# Walking Through a Nanobody Interface on the RanBP2-Type Domain-Containing Protein from *Fusarium oxysporum*

Target, RanBP2-type domain-containing protein (*Fusarium oxysporum* species complex): MPFNTLTPVVRGDHTHWRCCKLINGNICDTKNPMTDKTCSVCGIDRGIRSVALASNEDMLGVLASVDSEGREMWYYSITTNGTS

Starting nanobody, numbered sequentially from its first residue: QVQLQESGGGLVQAGGSLRLSCKASGISISSYTITWYRQAPGKERELVALISPSGKAYTVDSVKGRFTISRDNVQNTVYLEMNNLKPEDTAVYYCNAYDDEDEAEYWGQGTQVTVSS

Predicted starting complex, target first:
């Protein structure tokens, strides 16, 4: 199993993401389910450095890039728990 | 000019502790997502810890309970406290600052951490 890879494939334990945008001096910080690409509070599609979260809010990684067609590449950390 | 300067690395025995600093100039770190990465010889760079502009801190599973990320806005510095260090923590540690609104990204030069068995 590769560790520390940049991948378009969303991990199975990656259930949520956290918006980390700073808009007009307001910090978002909203947790959204991965089924929603757009933040429920700020109304903006997730961007680079959105935090990949497991259901228990453990950080799995970050959104590393989004191309012009909206395709996302995630940068995930090494995990020993991927198959436990 | 924006600069990030890592410091606090060194040689330590397994079980030991180090505190890394990432001091910023030219930006206010409270407006940025600050991330620590590390890269060991022959391996790809890996995410270690992140602190959001709101101050919410995260660590990856492999260092959870051992590493703590924190921020001092007065000194414009982000810290990575590393406890119970293991030989597998040996790497060059880099800090990164990213501002999604301006799409601005900055990297430090890195600081070496070496953990002897």
């Amino acid at each position: 199993m590769p560790f520390n890879t940049l991948t378009p494939v969303v991990r199975g334990d990656h259930t949520h993401w956290r918006c980390c945008k700073l808009i007009n001096g307001n910090i978002c910080d909203t947790k959204n389910p991965m089924t929603d690409k757009t933040c429920s509070v700020c109304g903006i599609d997730r961007g680079i450095r959105s935090v990949a979260l497991a259901s228990n809010e453990d950080m799995l990684g970050v959104l590393a890039s989004v191309d012009s067609e909206g395709r996302e590449m995630w940068y995930y950390s090494i995990t020993t728990n991927g198959t436990s | 000019q924006v600069q990030l300067q890592e410091s606090g690395g060194g040689l330590v025995q397994a079980g030991g502790s180090l505190r890394l600093s990432c001091k910023a100039s030219g930006i206010s770190i409270s407006s940025y997502t600050i991330t620590w990465y590390r890269q060991a010889p022959g391996k790809e760079r890996e995410l270690v810890a992140l602190i959001s502009p709101s101050g919410k801190a995260y660590t990856v599973d492999s260092v959870k309970g051992r590493f703590t990320i924190s921020r001092d806005n007065v000194q414009n510095t982000v810290y990575l406290e590393m406890n119970n260090l293991k030989p597998e923590d040996t790497a060059v540690y880099y800090c990164n600052a990213y501002d999604d609104e301006d799409e601005a990204e900055y990297w430090g030069q890195g600081t070496q951490v070496t953990v002897s068995s």

The structures and binding effects described here were computed, not measured; plausible as they are, they remain predictions.

## CDR3 beside Lys21

The first round made one replacement in CDR3 of the binder, Asp100→Thr. It is predicted to be advantageous, so Thr100 was carried forward. In the starting design, Asp100 formed a salt bridge with the target's Lys21. Thr100 gave up that charge pairing but still packed against Lys21, and its side chain hydrogen-bonded to the backbone of the target's Leu22. The neighboring binder residue, Glu101, also gained a side-chain hydrogen bond to the backbone of the target's Asn24. A likely reading is that these two new hydrogen bonds together outweighed the lost salt bridge.

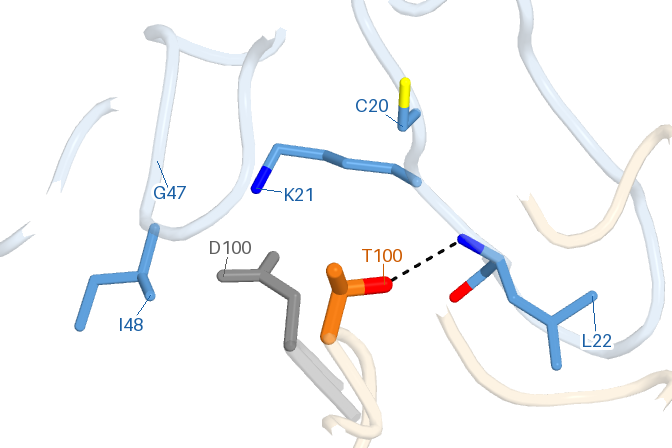
With the old side chain in gray, the new one in orange and the target in blue, Asp100→Thr is shown beside Cys20, Lys21, Leu22, Gly47 and Ile48. These views use one predicted model apiece and draw its polar contacts as dashes; the text follows the consensus of the predictions, so the two can differ.

## The middle of CDR2

The second round turned to CDR2 with Tyr58→Phe, which removes a single hydroxyl group and keeps the aromatic ring. The replacement is predicted to be severely damaging, and the best design so far kept its tyrosine. There, Tyr58 hydrogen-bonded to the target's Arg18 and packed against Val51, Leu53 and Met59. The model could not place the phenylalanine variant reliably on the target, so its new contacts cannot be read. Since phenylalanine cannot make a side-chain hydrogen bond, losing the link to Arg18 is the probable cause.

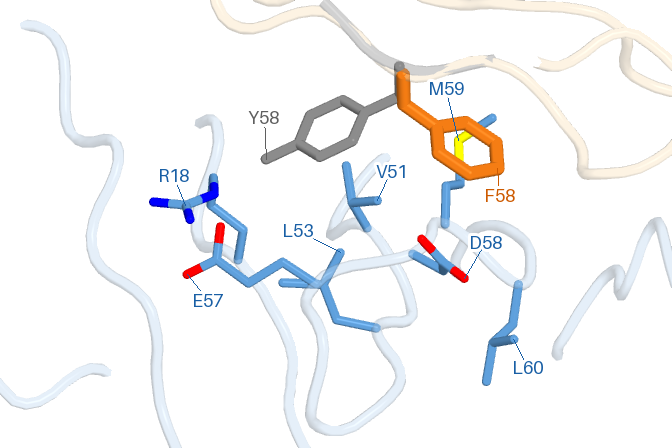
Tyr58→Phe, with the variant laid onto the earlier design's pose, near target residues Arg18, Val51, Leu53, Glu57, Asp58, Met59 and Leu60.

## CDR1 and the tip of CDR2

Round three combined two replacements, Ser31→Leu in CDR1 + Ser54→Ala in CDR2. The pair is predicted to be advantageous, and both changes joined the best design so far. Ser31 had come only marginally close to the target's Leu22, whereas Leu31 packed against it. At position 54, the serine had packed against the target's Asp29, and the smaller alanine did the same. The visible gain is therefore at Leu31, where one greasy side chain now meets another. Still, the two changes were never tested apart, so the benefit cannot be assigned to either alone.

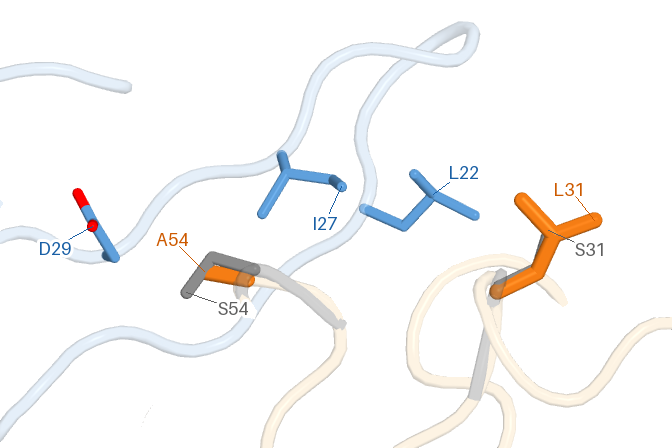
Ser31→Leu and Ser54→Ala, with target residues Leu22, Ile27 and Asp29.

## The faces of CDR2 and CDR3

Round four also changed two residues at once, Tyr58→Val in CDR2 + Tyr98→Leu in CDR3. Together they are predicted to be severely damaging, and neither was kept. Tyr58 had its hydrogen bond to Arg18 and its packing against Val51, Leu53 and Met59, while Tyr98 packed against the target's Ile48 and Arg49. No trustworthy placement emerged for the variant. Both replacements are greasy but lack an aromatic ring and a hydroxyl, which may be why they failed to stand in for tyrosine. How much of the harm belongs to each position is left open by this round.

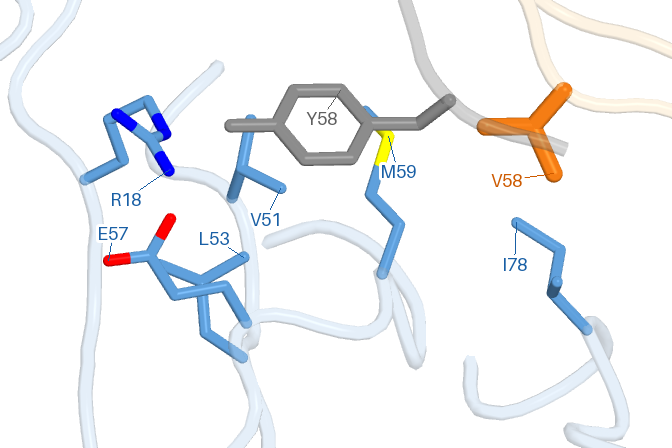
Tyr58→Val, with target residues Arg18, Val51, Leu53, Glu57, Met59 and Ile78.

In round five, Lys56→Glu reversed the charge of a CDR2 side chain. The modelled effect is severely damaging, and Lys56 stayed. This lysine packed against the target's Arg18 and Asp29 and formed a salt bridge with Asp29, despite sitting close to the like charge of Arg18. Where glutamate would settle is unknown, because the variant's position on the target could not be modelled with confidence. The simplest inference is that a negative side chain forfeits the salt bridge and is repelled by Asp29.

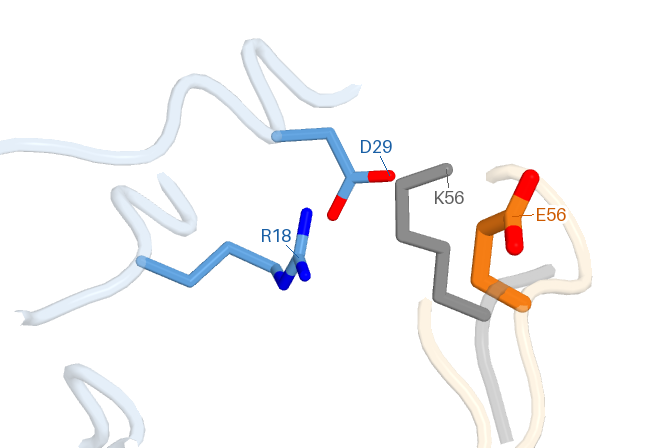
Lys56→Glu, with target residues Arg18 and Asp29.

The sixth round returned to CDR3 with Glu101→Met. This one is predicted to be damaging, though less drastically than the change at Lys56, and Glu101 was retained. The glutamate's side chain had hydrogen-bonded to the backbone of the target's Asn24. Methionine instead packed against Leu22 and Ile23. It gained greasy contact but had no means of replacing the hydrogen bond, and that trade appears to have been a poor one.

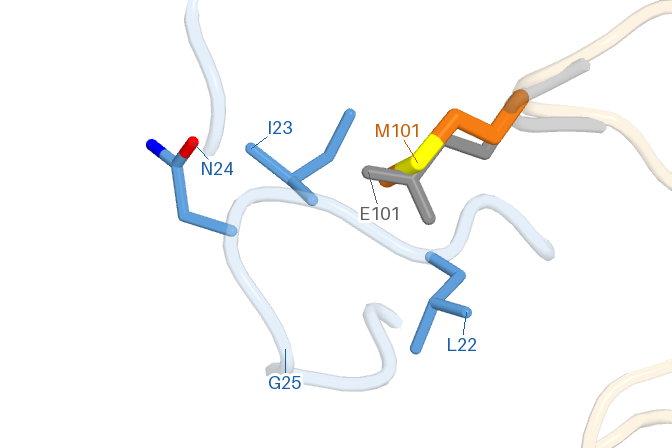
Glu101→Met, with target residues Leu22, Ile23, Asn24 and Gly25.

Round seven tried Tyr58→Phe again, now in a design that also carried Leu31 and Ala54. Once more the replacement is predicted to be severely damaging, and it was not adopted. Tyr58 had the same partners as before: a hydrogen bond to Arg18, and packing against Val51, Leu53 and Met59. The phenylalanine variant again lacked a dependable placement. The changes at positions 31 and 54 evidently did not make up for the missing hydroxyl, which remains the likeliest explanation.

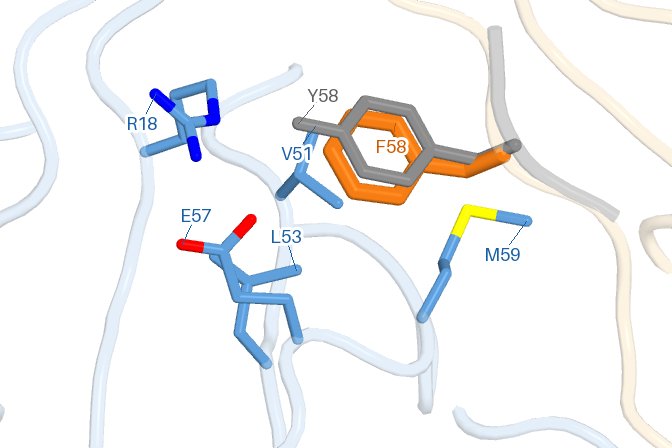
Tyr58→Phe, with the variant laid onto the earlier design's pose, near target residues Arg18, Val51, Leu53, Glu57 and Met59.

Round eight examined CDR3 through Tyr98→Ser alone. By prediction it is severely damaging, so the tyrosine remained. Tyr98 packed against the target's Ile48 and Arg49, and the model gave no reliable position for the serine version. Serine is polar and much smaller, so it probably cannot cover the surface that the tyrosine ring did. Unlike the paired change in round four, this result concerns position 98 by itself.

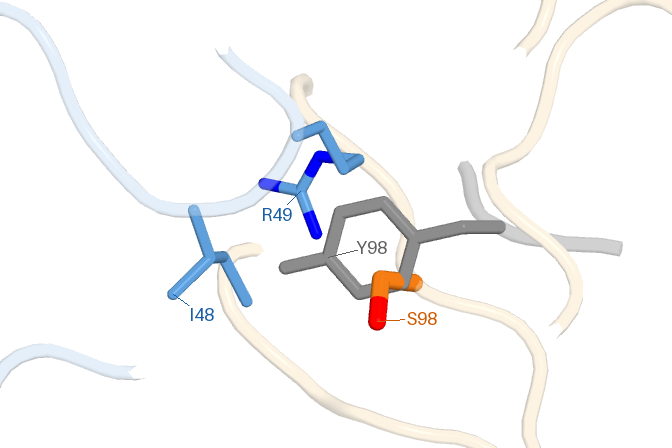
Tyr98→Ser, with target residues Ile48 and Arg49.

The ninth round placed a polar but non-aromatic side chain in CDR2, Tyr58→Gln. It too is predicted to be severely damaging, and the best design so far was unchanged. Glutamine can hydrogen-bond in principle, so it might have preserved something like the tyrosine's link to Arg18. What it lacks is the ring that packed against Val51, Leu53 and Met59. The variant's pose was too uncertain to show which contacts survived, but the result suggests that hydrogen-bonding ability alone is not enough here.

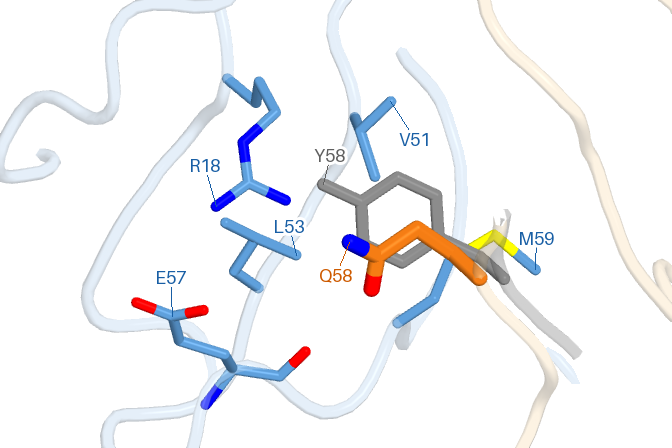
Tyr58→Gln, with target residues Arg18, Val51, Leu53, Glu57 and Met59.

## From the CDR2 tip to the base of CDR3

Round ten joined two CDR2 replacements, Ala54→Ser + Tyr58→Leu. The combination is predicted to be severely damaging, and both residues reverted to alanine and tyrosine. Ala54 had packed against the target's Asp29; Tyr58 had bonded to Arg18 and packed against Val51, Leu53 and Met59. With no firm placement for the variant, its contacts cannot be compared. Leucine is greasy but can offer Arg18 no hydrogen bond, which fits the harm seen when Tyr58 was changed alone. Even so, the contribution of Ser54 was not isolated.

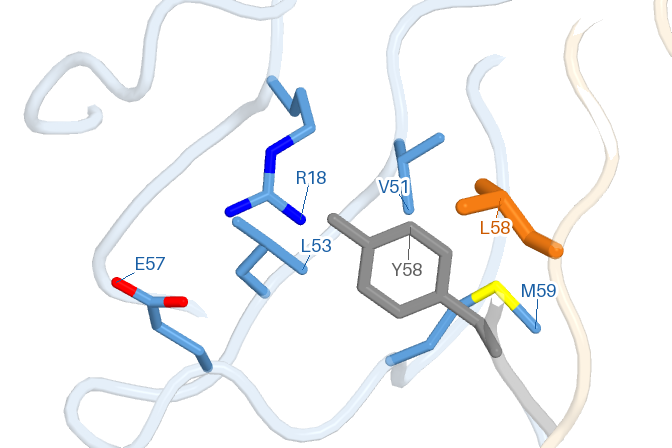
Tyr58→Leu, with target residues Arg18, Val51, Leu53, Glu57 and Met59.

Round eleven made a different replacement at a familiar CDR3 position, Glu101→Ser. It is predicted to be damaging, to a plain rather than severe degree, and was set aside. The glutamate's hydrogen bond to the backbone of Asn24 disappeared, and Ser101 was left only grazing the target's Leu22. The neighboring Thr100 also lost its packing against Lys21 and its hydrogen bond to the Leu22 backbone. Serine is polar but shorter than glutamate, so it may simply not reach far enough.

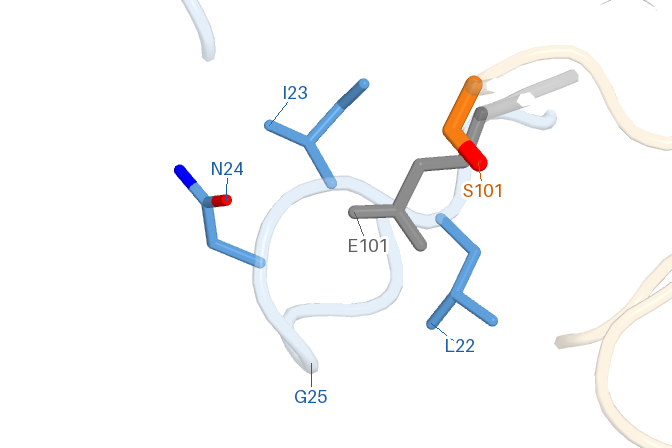
Glu101→Ser, with target residues Leu22, Ile23, Asn24 and Gly25.

In round twelve, Ala54→His put a much larger side chain at the CDR2 tip. The prediction is again severely damaging, and Ala54 was kept. That alanine packed against the target's Asp29. Histidine's contacts are unknown, as the modelled complex did not settle into a credible arrangement. Its greater bulk is a reasonable suspect, given that a small residue already fitted beside Asp29.

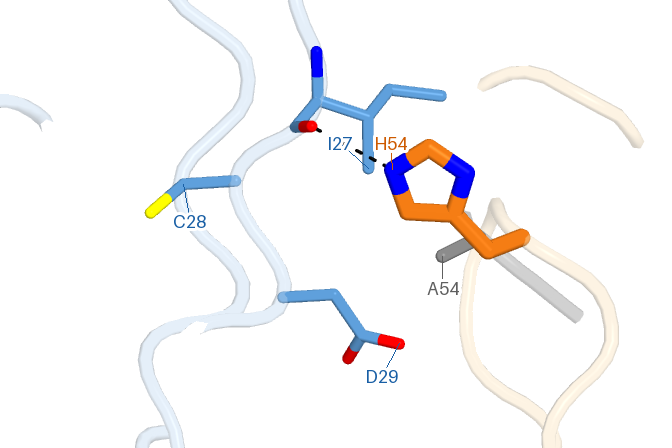
Ala54→His, with target residues Ile27, Cys28 and Asp29.

Round thirteen tested the start of CDR3 with Asn96→His. This replacement is predicted to be severely damaging, and asparagine held its place. Asn96 hydrogen-bonded to the target's Arg49. No dependable pose was obtained with histidine, so whether any of that bond persisted cannot be said. Histidine is larger than asparagine, and poor fit beside Arg49 is one possible cause.

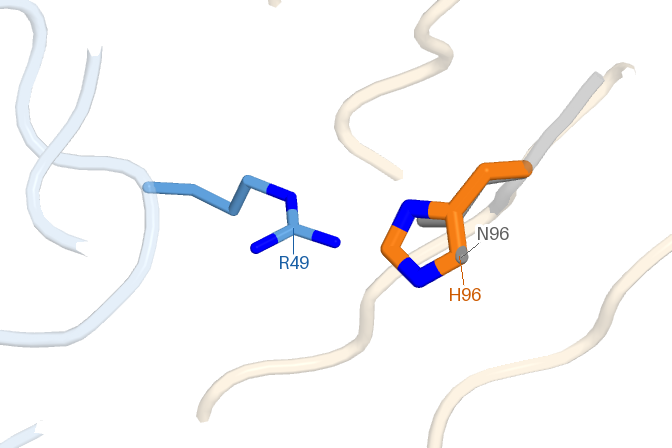
Asn96→His, with the variant laid onto the earlier design's pose, near target residue Arg49.

Round fourteen brought a long, positively charged side chain to CDR2 with Tyr58→Arg. It is predicted to be severely damaging and was not carried forward. The tyrosine's hydrogen bond to Arg18 and its packing against Val51, Leu53 and Met59 were at stake, and the variant could not be placed convincingly. Arginine lacks the aromatic ring and also brings a positive charge toward the target's own Arg18, so repulsion probably adds to the loss.

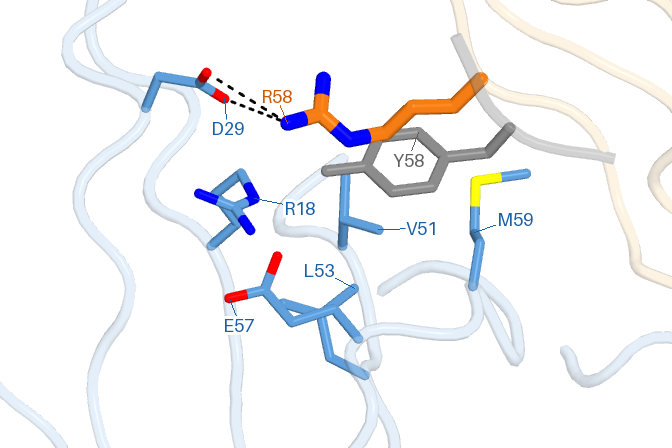
Tyr58→Arg, with target residues Arg18, Asp29, Val51, Leu53, Glu57 and Met59.

Round fifteen tried the other long, positive side chain, Tyr58→Lys. The outcome matches that of arginine: predicted to be severely damaging, with Tyr58 retained. The same contacts with Arg18, Val51, Leu53 and Met59 were put at risk, and the lysine variant likewise had no pose worth interpreting. Lysine shares arginine's positive charge and its lack of a ring, so the same inference applies.

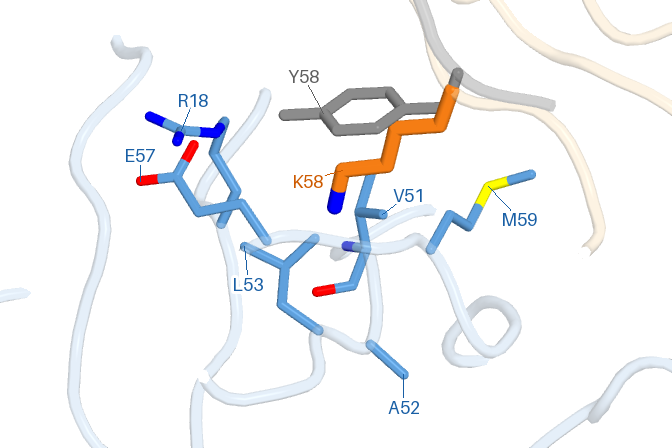
Tyr58→Lys, with the variant laid onto the earlier design's pose, near target residues Arg18, Val51, Ala52, Leu53, Glu57 and Met59.

Round sixteen paired Leu50→Met + Pro53→Arg, both in CDR2. The two together are predicted to be severely damaging, and neither was accepted. Leu50 packed against the target's Val51, and Pro53 against its Ile27. The variant's placement was unreliable, so the new contacts are unknown. Setting a charged arginine where proline had met greasy Ile27 looks the more disruptive change, since methionine is still greasy, but the pair was not separated and the blame cannot be fixed.

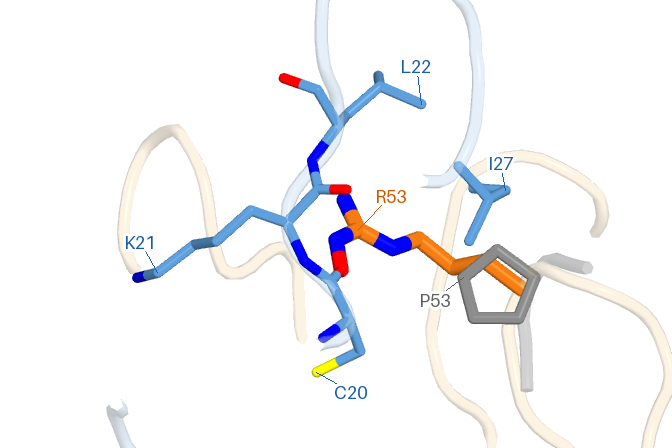
Pro53→Arg, with target residues Cys20, Lys21, Leu22 and Ile27.

Round seventeen exchanged one positive side chain for another, Lys56→Arg. It is predicted to be advantageous, and Arg56 entered the best design so far. Like the lysine, it packed against Arg18 and Asp29, formed a salt bridge with Asp29 and sat near the like charge of Arg18. The listed contacts are therefore the same before and after, and they do not explain the gain. They show only that the positive charge facing Asp29 was preserved.

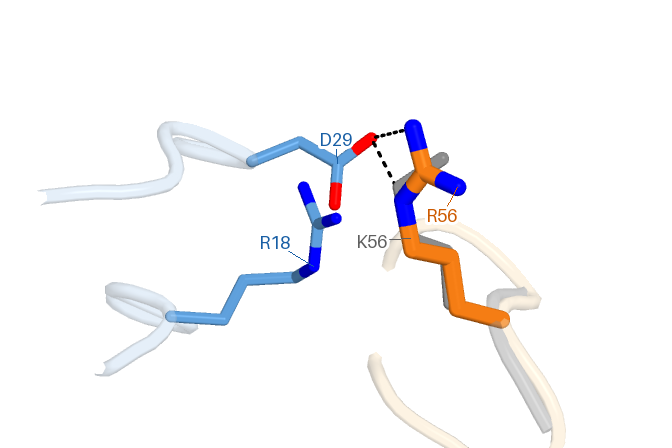
Lys56→Arg, with target residues Arg18 and Asp29.

## The finished interface

The overall best design carries Ser31→Leu + Ser54→Ala + Lys56→Arg + Asp100→Thr, and is predicted to be a large improvement on the start.

Final nanobody: QVQLQESGGGLVQAGGSLRLSCKASGISISLYTITWYRQAPGKERELVALISPAGRAYTVDSVKGRFTISRDNVQNTVYLEMNNLKPEDTAVYYCNAYDTEDEAEYWGQGTQVTVSS

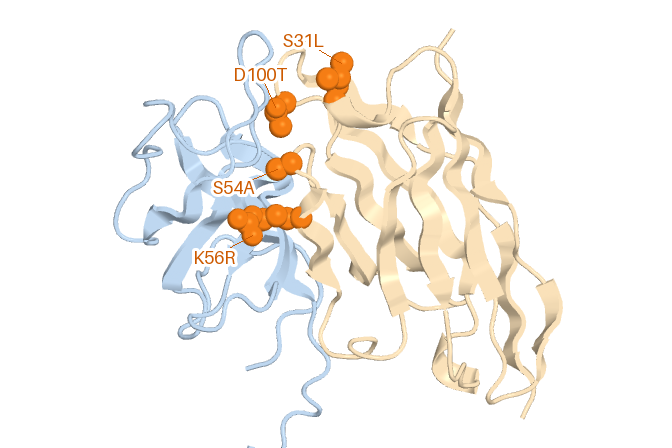
The whole final complex, with the target in pale blue, the binder in pale orange and the side chains that differ from the start as orange spheres.

## What this target wants from a binder

The predictions favor tyrosine at binder position 58 above all. Phenylalanine keeps the ring but not the hydroxyl, glutamine keeps polarity but not the ring, and arginine and lysine add an unhelpful charge; each was severely damaging alone. Valine and leucine also appeared only in severely damaging designs, though always beside a second change. The target seems to want an aromatic ring against Val51, Leu53 and Met59 and a hydrogen bond to Arg18 from the same side chain.

At position 56, the predictions favor a positive side chain facing Asp29, with arginine ahead of lysine and glutamate to be avoided. At position 54, a small residue beside Asp29 is the safer choice: histidine was severely damaging, while alanine's own benefit over serine remains unproven. Leu50 and Pro53 are best left alone, although their changes were tested only together.

In CDR3, the predictions favor Tyr98 against Ile48 and Arg49, and Asn96 bonded to Arg49. They also favor Thr100 and Glu101, whose side chains reach the backbones of Leu22 and Asn24. At position 101, neither greasy methionine nor short serine was an adequate substitute. In CDR1, Leu31 offers a sensible greasy partner for Leu22, with the caution that it arrived together with Ala54.

Other contacts in the final model were never tested by replacement. They include Tyr37 and Leu47 packing against Tyr75, and salt bridges from Lys64 to Asp58 and from Glu105 to Arg49. They are reasonable to preserve, but these rounds do not show how much each one matters.